Q: The target is a DUF218 domain-containing protein from the Parcubacteria group.

Target sequence: MKATTGVGIVAFAFGAPETILPNQRIARIAAKKARELNCRVYTQLDIRVEEGIPMEYTEEEPGNPPSTLRIARGAVQWAKRHRLTKLWVVAAKPHLWRAVRDVERAGREVGAQIEIRACKEIEQYPGDSWFCPDSVQDRVRSRGEWNKRENILKFMPFFVYKRLAG

Starting minibinder: MDEEEYEDYEAVARAIGEEYGLTAEEVLAVRRRALRRIAAMSVDELRDYVLGGELVEELREEKRRRALQ

Folding the sequences together gives this model.
């Protein structure tokens, strides 16, 4: 178990339930990356990674997923428990920048020395292909709905954002 | 990291400007005013301001002011 013991994967859902195309796509990319790196995955209940991949799930109530920042904080604590020094972030393209930022900032909050990388396999899909009209979460059904909130969240400096998301 | 986050604000300001009919400079002016108000807000006030629509109204009002010139 060489370099892979220091690596983990954090996957973020994009809508609900786990069966919608974006969540299936995220699960498949995370599983493939985990097999390639022989490593663990931390994720949400709406991401179902099968076939013997070591998994841990964020604390959440079904139907009430946590915020991106709360997932990121959980991922950092998980990484510390497993002595991970590098995390690959898997998230839908429209969400990826903020997911990576939140994991990086969660690491800083606790003084963790963890390298954060975006999983590049996400880029094989066009950004508009991540929106799913069948999601039970309305904001991920279209780019227009997503952008209304996402641009405002990106607009705020992090010290403001964490008061909203924390 | 902070430098990269700073540059991202300009790109985000352009995206917001396209949505609200403002230049990036006008959007950043709204942001600066918003941040001064935010410094004095409670968490509940902040949530109402950012997520309850008042910040969006400030962007719309800036567009109306510009249209009157």
């Amino acid at each position: 178990m060489k370099a892979t013991t220091g690596v983990g994967i954090v996957a973020f859902a994009f809508g609900a339930p786990e069966t919608i195309l974006p969540n299936q796509r995220i699960a498949r990319i995370a599983a493939k990356k985990a097999r390639e790196l022989n490593c663990r995955v931390y994720t949400q209940l709406d991401i179902r990674v099968e076939e013997g991949i070591p998994m841990e799930y964020t604390e959440e109530e079904p139907g009430n997923p946590p915020s991106t920042l709360r997932i990121a904080r959980g991922a950092v604590q998980w990484a510390k428990r497993h002595r991970l020094t590098k995390l690959w972030v898997v998230a839908a393209k429209p969400h990826l920048w903020r997911a990576v930022r939140d994991v990086e900032r969660a690491g800083r909050e606790v003084g963790a020395q963890i390298e954060i990388r975006a999983c590049k396999e996400i880029e094989q899909y066009p950004g508009d292909s991540w929106f799913c009209p069948d999601s039970v979460q309305d904001r991920v059904r279209s780019r227009g709905e997503w952008n209304k909130r996402e641009n405002i969240l990106k607009f705020m400096p992090f010290f403001v954002y964490k008061r909203l998301a924390g | 990291m902070d430098e990269e986050e700073y540059e991202d604000y300009e790109a985000v300001a352009r995206a917001i400007g396209e949505e609200y009919g403002l230049t990036a400079e006008e959007v950043l002016a709204v942001r600066r005013r918003a941040l001064r108000r935010i410094a004095a807000m409670s968490v509940d006030e902040l949530r109402d301001y950012v997520l309850g629509g008042e910040l969006v109204e400030e962007l719309r009002e800036e567009k109306r002011r510009r249209a009157l010139q």

A: All the structures and binding effects here come from computation rather than measurement.

Q: What does mutating binder Leu55 to Phe, in helix 4, do?

A: The mutant ranks higher and becomes the parent sequence. Leu55 packs only against target Ile152, whereas Phe also reaches Phe155 and Met156. The larger ring probably covers this hydrophobic patch more fully.

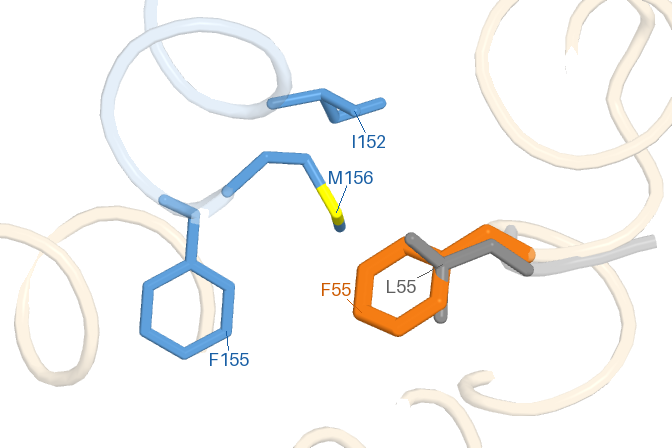
Leu55 to Phe beside target Ile152, Phe155 and Met156, with the old side chain gray, the new one orange and the target's residues blue. The close-ups each come from a single predicted structure, whose polar contacts are dashed; the description keeps to bonds found in a majority of the models.

Q: What about Val43 to Asp in helix 3, together with Val56 to Asp in helix 4?

A: The modelled interaction gets much stronger, and both are kept. The valines hardly reach the target, but Asp43 forms a salt bridge with its Arg163 and Asp56 lies against its Lys148. The pose shifts, and binder Glu19 and Tyr20 gain hydrogen bonds to target Asn147 and Asn151. Acids plausibly suit this basic surface, though neither mutation is tested alone.

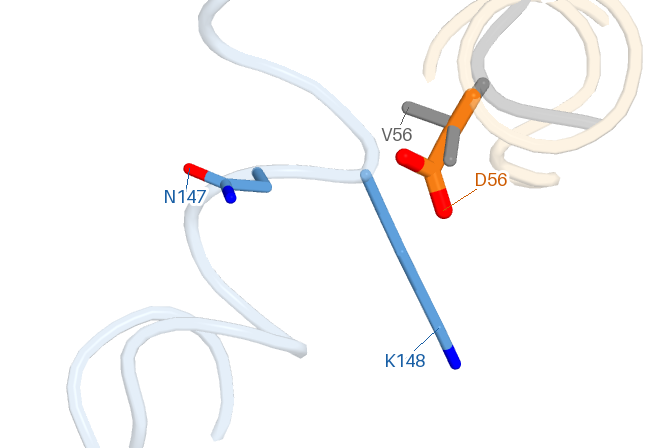
Val56 to Asp near target Asn147 and Lys148, with the old binder laid onto the new pose.

Q: And Arg47 to Met, in helix 3?

A: It is predicted to be neutral, so Arg stays. Arg47 only grazes target Arg163 and Leu164, while Met packs against Leu164, apparently too small a gain to matter.

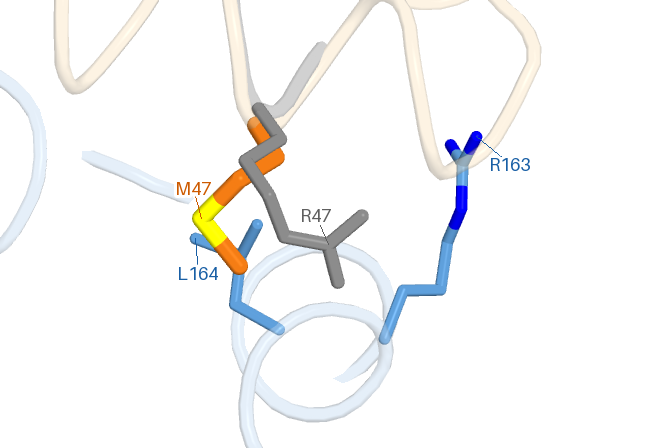
Arg47 to Met beside target Arg163 and Leu164.

Q: How does Gly53 to Trp, in a loop, fare with Asp56 to Trp?

A: This mutant ranks far lower and is dropped. Both original residues sit by target Lys148, but the mutant has no reliable pose from which to read new contacts. Two bulky rings may not fit, or the loop may need glycine's flexibility.

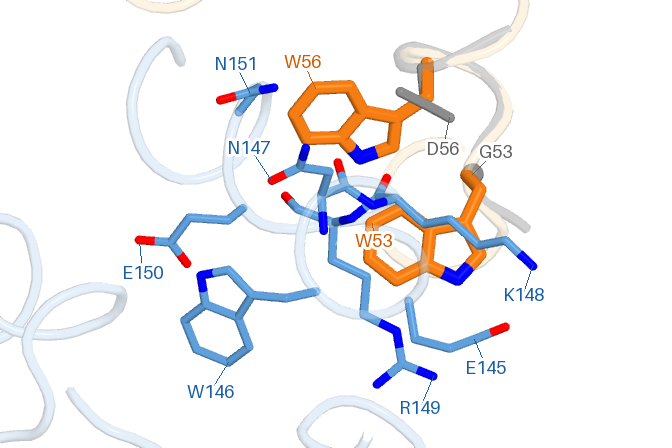
Gly53 to Trp and Asp56 to Trp near target Asn147, Lys148 and Arg149, with the mutant laid onto the earlier pose.

Q: Suppose Glu5 goes to Asp, Ala13 to Arg, Arg37 to Lys and Leu51 to Asp?

A: The set is predicted to be beneficial and gives the new parent sequence. In helix 1, Glu5 only brushes the target around Phe158, whereas Asp5 forms a salt bridge with target Arg105. In helix 3, Asp51 turns a packing contact with target Arg149 into another salt bridge. Position 13 touches target Phe155 either way, and position 37 has no lasting contact. The charge pairs are a likely explanation, but no mutation is isolated.

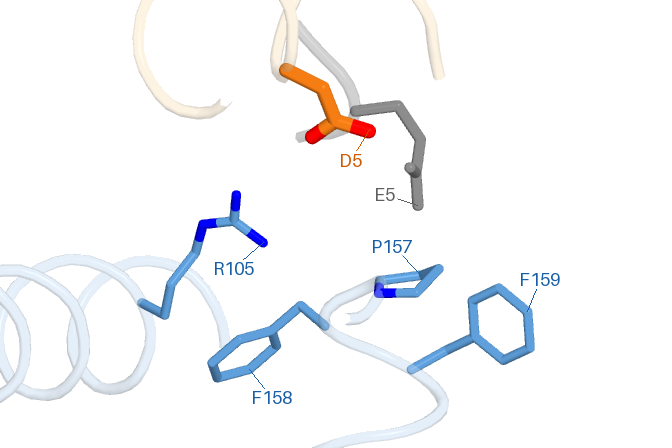
Glu5 to Asp with target Arg105, Pro157, Phe158 and Phe159.

Q: What comes of Tyr20 to Ser, Arg31 to Ala, Ile38 to Val and Arg60 to Tyr?

A: The mutant is inferior by the score and is set aside. Ser20 loses the hydrogen bond to target Asn151, and Ala31 the one to the backbone of target Phe155. Val38 adds target Met156 to its Ile152 contact. In a different pose, Tyr60 reaches target Ala16, Pro17 and Asp46, where Arg60 only skimmed Asn147. These gains seemingly fail to offset the disruption.

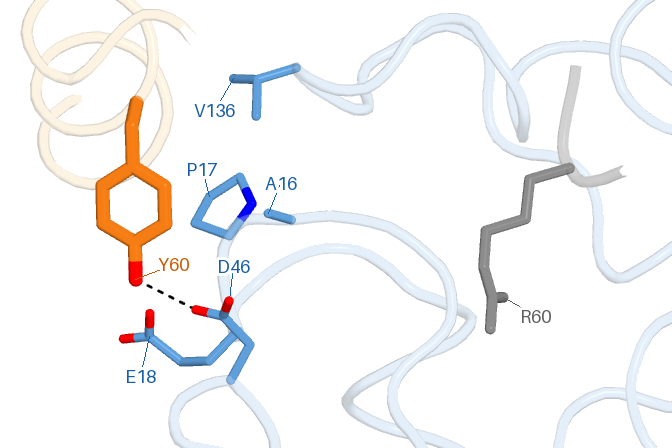
Arg60 to Tyr near target Ala16, Pro17 and Asp46, with the old binder laid onto the new pose.

Q: What about Asp8 to Thr with Asp56 to Tyr?

A: They are predicted to weaken binding greatly, and neither is kept. Thr8, in helix 1, gives up the contact with target Trp97. Tyr56 trades target Asn147 for Ile152 and hydrogen-bonds to the Lys148 backbone, while binder Tyr9 loses hold of target Met156. Removing two acids that face a basic target may be costly.

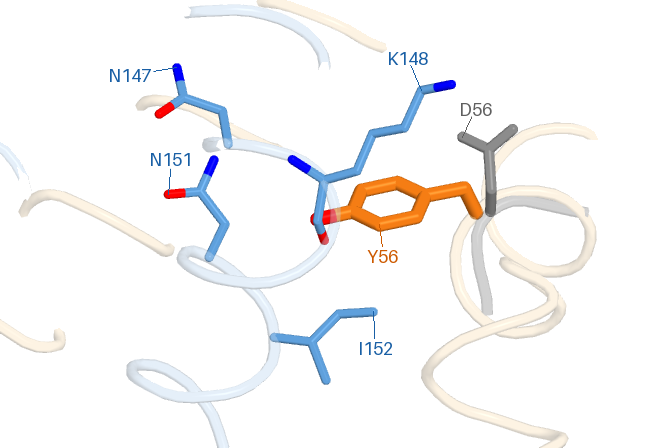
Asp56 to Tyr near target Asn147, Lys148 and Ile152, with the old binder laid onto the new pose.

Q: And Phe55 to Arg on its own?

A: The modelled interaction gets much weaker, so Phe stays. The ring rests on target Asn151, Ile152 and Phe155, whereas Arg finds no stable partner. The pose shifts and binder Asp5 loses its salt bridge. A positive charge seems ill suited to this largely hydrophobic patch.

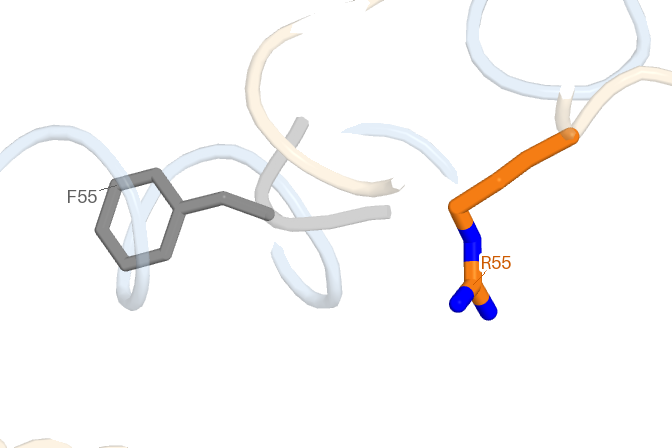
Phe55 to Arg, with the old binder laid onto the new pose and no target residue close enough to draw.

Q: How do Val12 to Tyr, Glu19 to Thr, Phe55 to Ile and Asp56 to Leu do together?

A: They rank far lower and are discarded. In a shifted pose, Tyr12 keeps target Trp97 and Lys154 but loses Phe155, and Thr19 loses the hydrogen bond to Asn147. Ile55 retains only target Phe155, and Leu56 leaves Asn147 and Lys148 for Ile152. Binder Tyr9 and Arg13 also come off target Phe155, suggesting that the packing around that ring loosens.

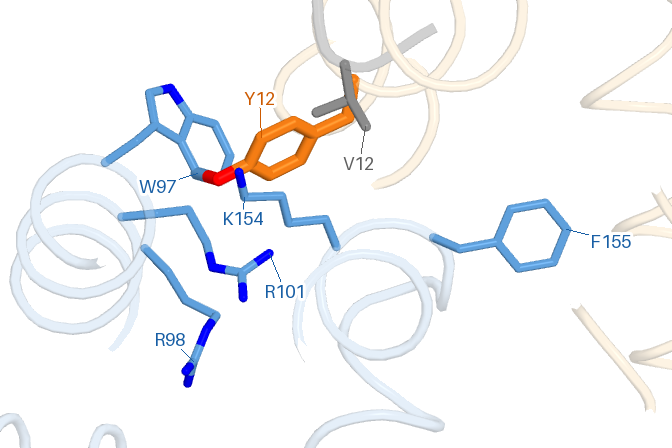
Val12 to Tyr with target Trp97, Lys154 and Phe155.

Q: What happens with Arg31 to Lys, in helix 2, and Phe55 to Met?

A: The pair is predicted to be deleterious and is not kept. Lys31 still touches target Phe155 but lacks the hydrogen bond to its backbone. Met55 meets the same three target residues as Phe, though a flexible chain may fit them less snugly. Either change could be responsible.

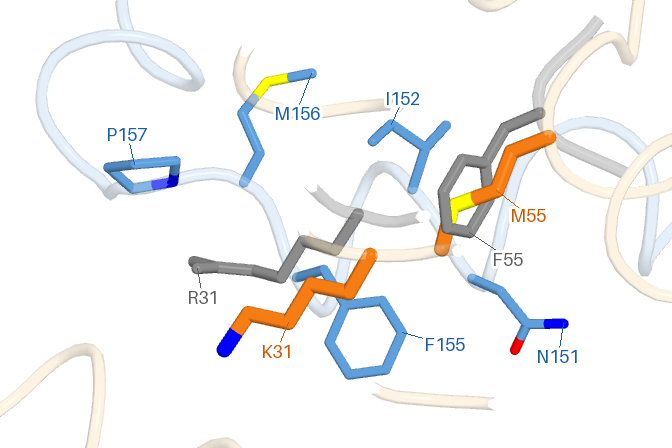
Arg31 to Lys and Phe55 to Met around target Asn151, Ile152 and Phe155.

Q: And Arg31 to Ala with Ile38 to Leu, both in helix 2?

A: The mutant ranks about level, leaving the parent sequence unchanged. Ala31 touches target Phe155 without the hydrogen bond, and Leu38 only grazes target Ile152, which Ile38 packs against. Binder Tyr9 loses target Met156, while binder Glu19 gains a hydrogen bond to Asn151 and Leu35 reaches Phe155. These changes may cancel, and the Arg31 hydrogen bond appears dispensable here.

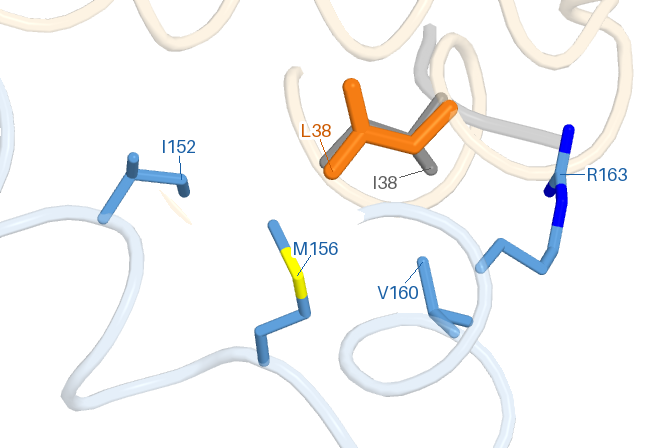
Ile38 to Leu near target Ile152, Met156 and Arg163.

Q: What about Ile16 to Val, Asp43 to Val, Arg47 to Leu and Leu59 to Tyr?

A: This mutant is far inferior by the score and is dropped. Val16 keeps target Phe155 but loses Asn151, Val43 cannot form the salt bridge to target Arg163, and Leu47 loses a hydrogen bond that the current parent sequence makes to the target Leu164 backbone. Tyr59 finds no lasting partner. The pose changes, perhaps because helix 3 loses two polar anchors.

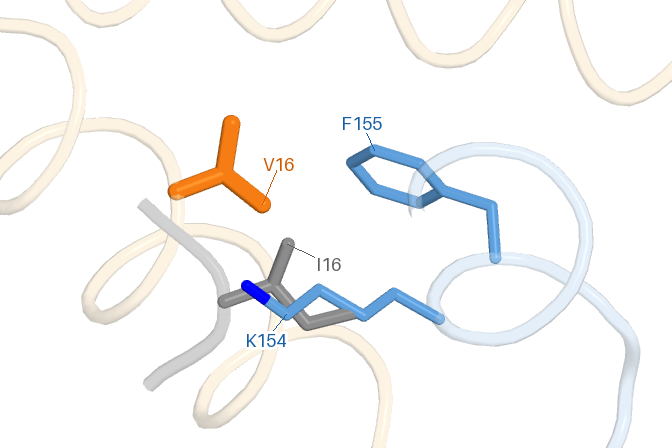
Ile16 to Val near target Lys154 and Phe155, with the old binder laid onto the new pose.

Q: Suppose Tyr9 goes to Val, Ile16 to Ser, Arg31 to Tyr and Ser42 to Asp?

A: Predicted binding weakens sharply, and none is carried forward. Val9 loses the packing on target Phe155 and Met156, along with the hydrogen bond to the Met156 backbone. Ser16 hydrogen-bonds to target Asn151, Tyr31 keeps the Phe155 backbone bond and adds Ile152, and Asp42 preserves its backbone bond to Arg163. Smaller side chains at 9 and 16 probably leave target Phe155 less well covered.

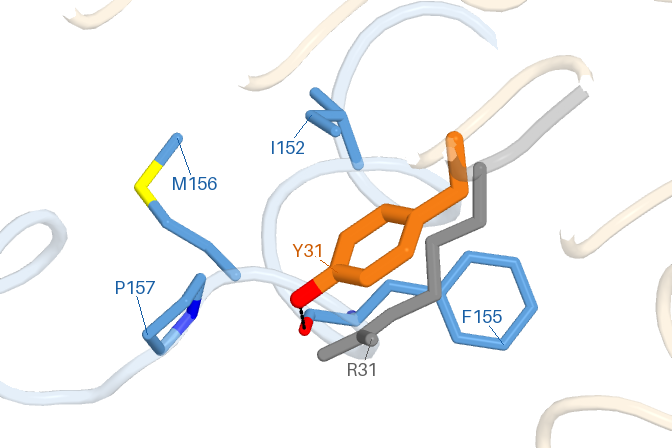
Arg31 to Tyr beside target Ile152, Phe155 and Met156.

Q: How does Ile16 to Ala fare with Glu19 to Arg?

A: The mutant ranks much lower, so both residues stay as they were. Ala16 touches target Phe155 but no longer Asn151. Arg19 replaces the hydrogen bond to target Asn147 with a positive charge near target Arg143. Repulsion and thinner packing may both contribute.

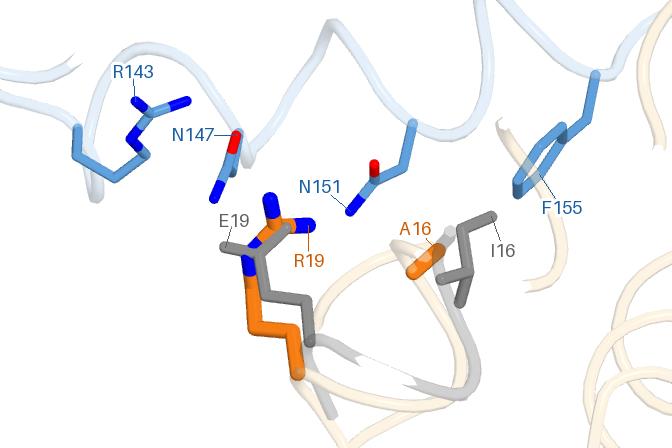
Ile16 to Ala and Glu19 to Arg near target Arg143, Asn147, Asn151 and Phe155.

Q: And Glu4 to Trp, Glu19 to Met, Arg47 to Tyr and Asp56 to Leu?

A: The set is predicted to be strongly deleterious and is discarded. Trp4 forfeits a salt bridge to target Arg108, Met19 the hydrogen bond to Asn147, and Tyr47 the one to the Leu164 backbone. Leu56 keeps only target Lys148. Losing three acids likely spoils the charge match.

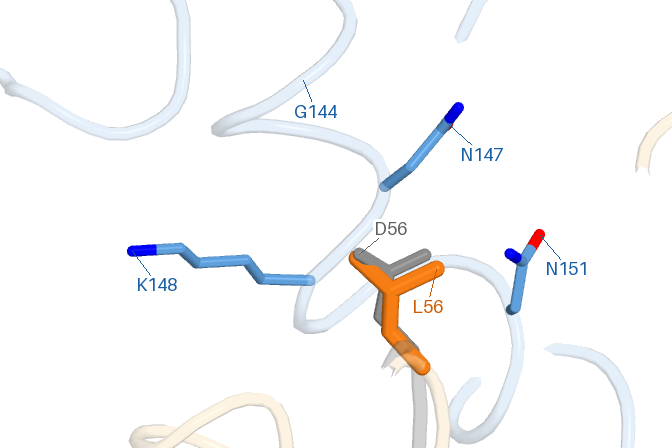
Asp56 to Leu near target Asn147, Lys148 and Asn151.

Q: What do Ile16 to Met, Glu19 to Asp, Ser42 to Asn and Asp43 to Ser do?

A: The modelled interaction becomes far weaker, and the parent sequence stands. Met16 keeps the contacts with target Asn151 and Phe155, but Asp19, though still acidic, appears too short to reach Asn147. Asn42 and Ser43 scarcely touch target Arg163, losing a backbone hydrogen bond and the salt bridge.

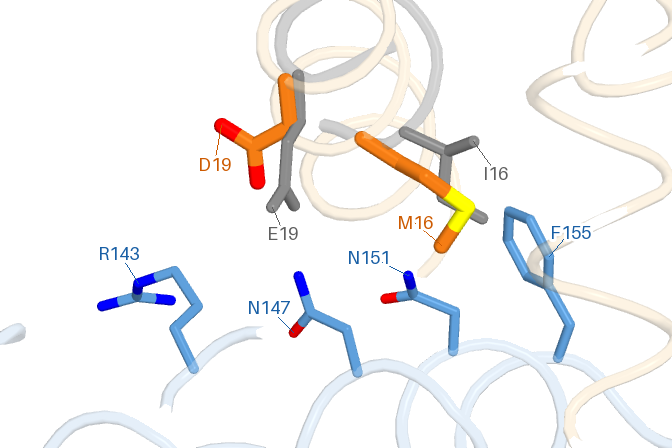
Ile16 to Met and Glu19 to Asp near target Asn147, Asn151 and Phe155.

Q: Which design is best overall?

A: The one carrying Asp5, Arg13, Lys37, Asp43, Asp51, Phe55 and Asp56. It ranks far above the start, and its interface is predicted with confidence.

Final sequence: MDEEDYEDYEAVRRAIGEEYGLTAEEVLAVRRRALRKIAAMSDDELRDYVDGGEFDEELREEKRRRALQ

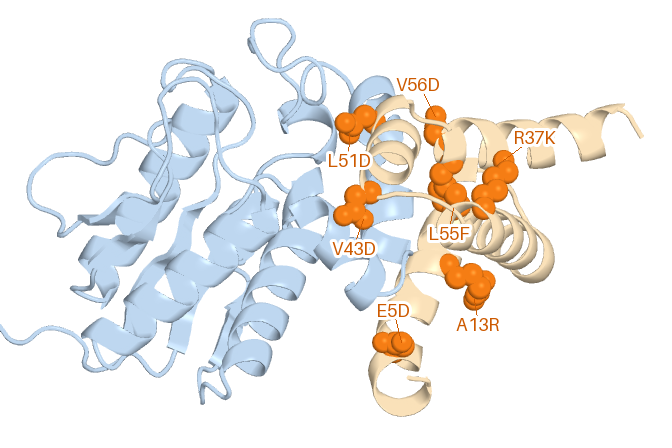
The final complex, with the target pale blue, the binder pale orange and the side chains that differ from the start as orange spheres.

Q: What does this target want from a binder?

A: The predictions favor a hydrophobic center with an acidic rim. Target Ile152, Phe155 and Met156 are covered by aromatic binder residues at 9 and 55 and aliphatic ones at 12, 16 and 38. Around them, binder Glu4, Asp5, Asp43 and Asp51 pair with target Arg108, Arg105, Arg163 and Arg149, and Asp56 sits by Lys148. Binder Glu19 and Tyr20 have the reach to hydrogen-bond with target Asn147 and Asn151.

The predictions disfavor Arg at 55 most directly. With less certainty, since these mutations come in groups, they also argue against shrinking 9 or 16, shortening or reversing the charge at 19, removing the acid at 43, and putting bulky or hydrophobic side chains at 56.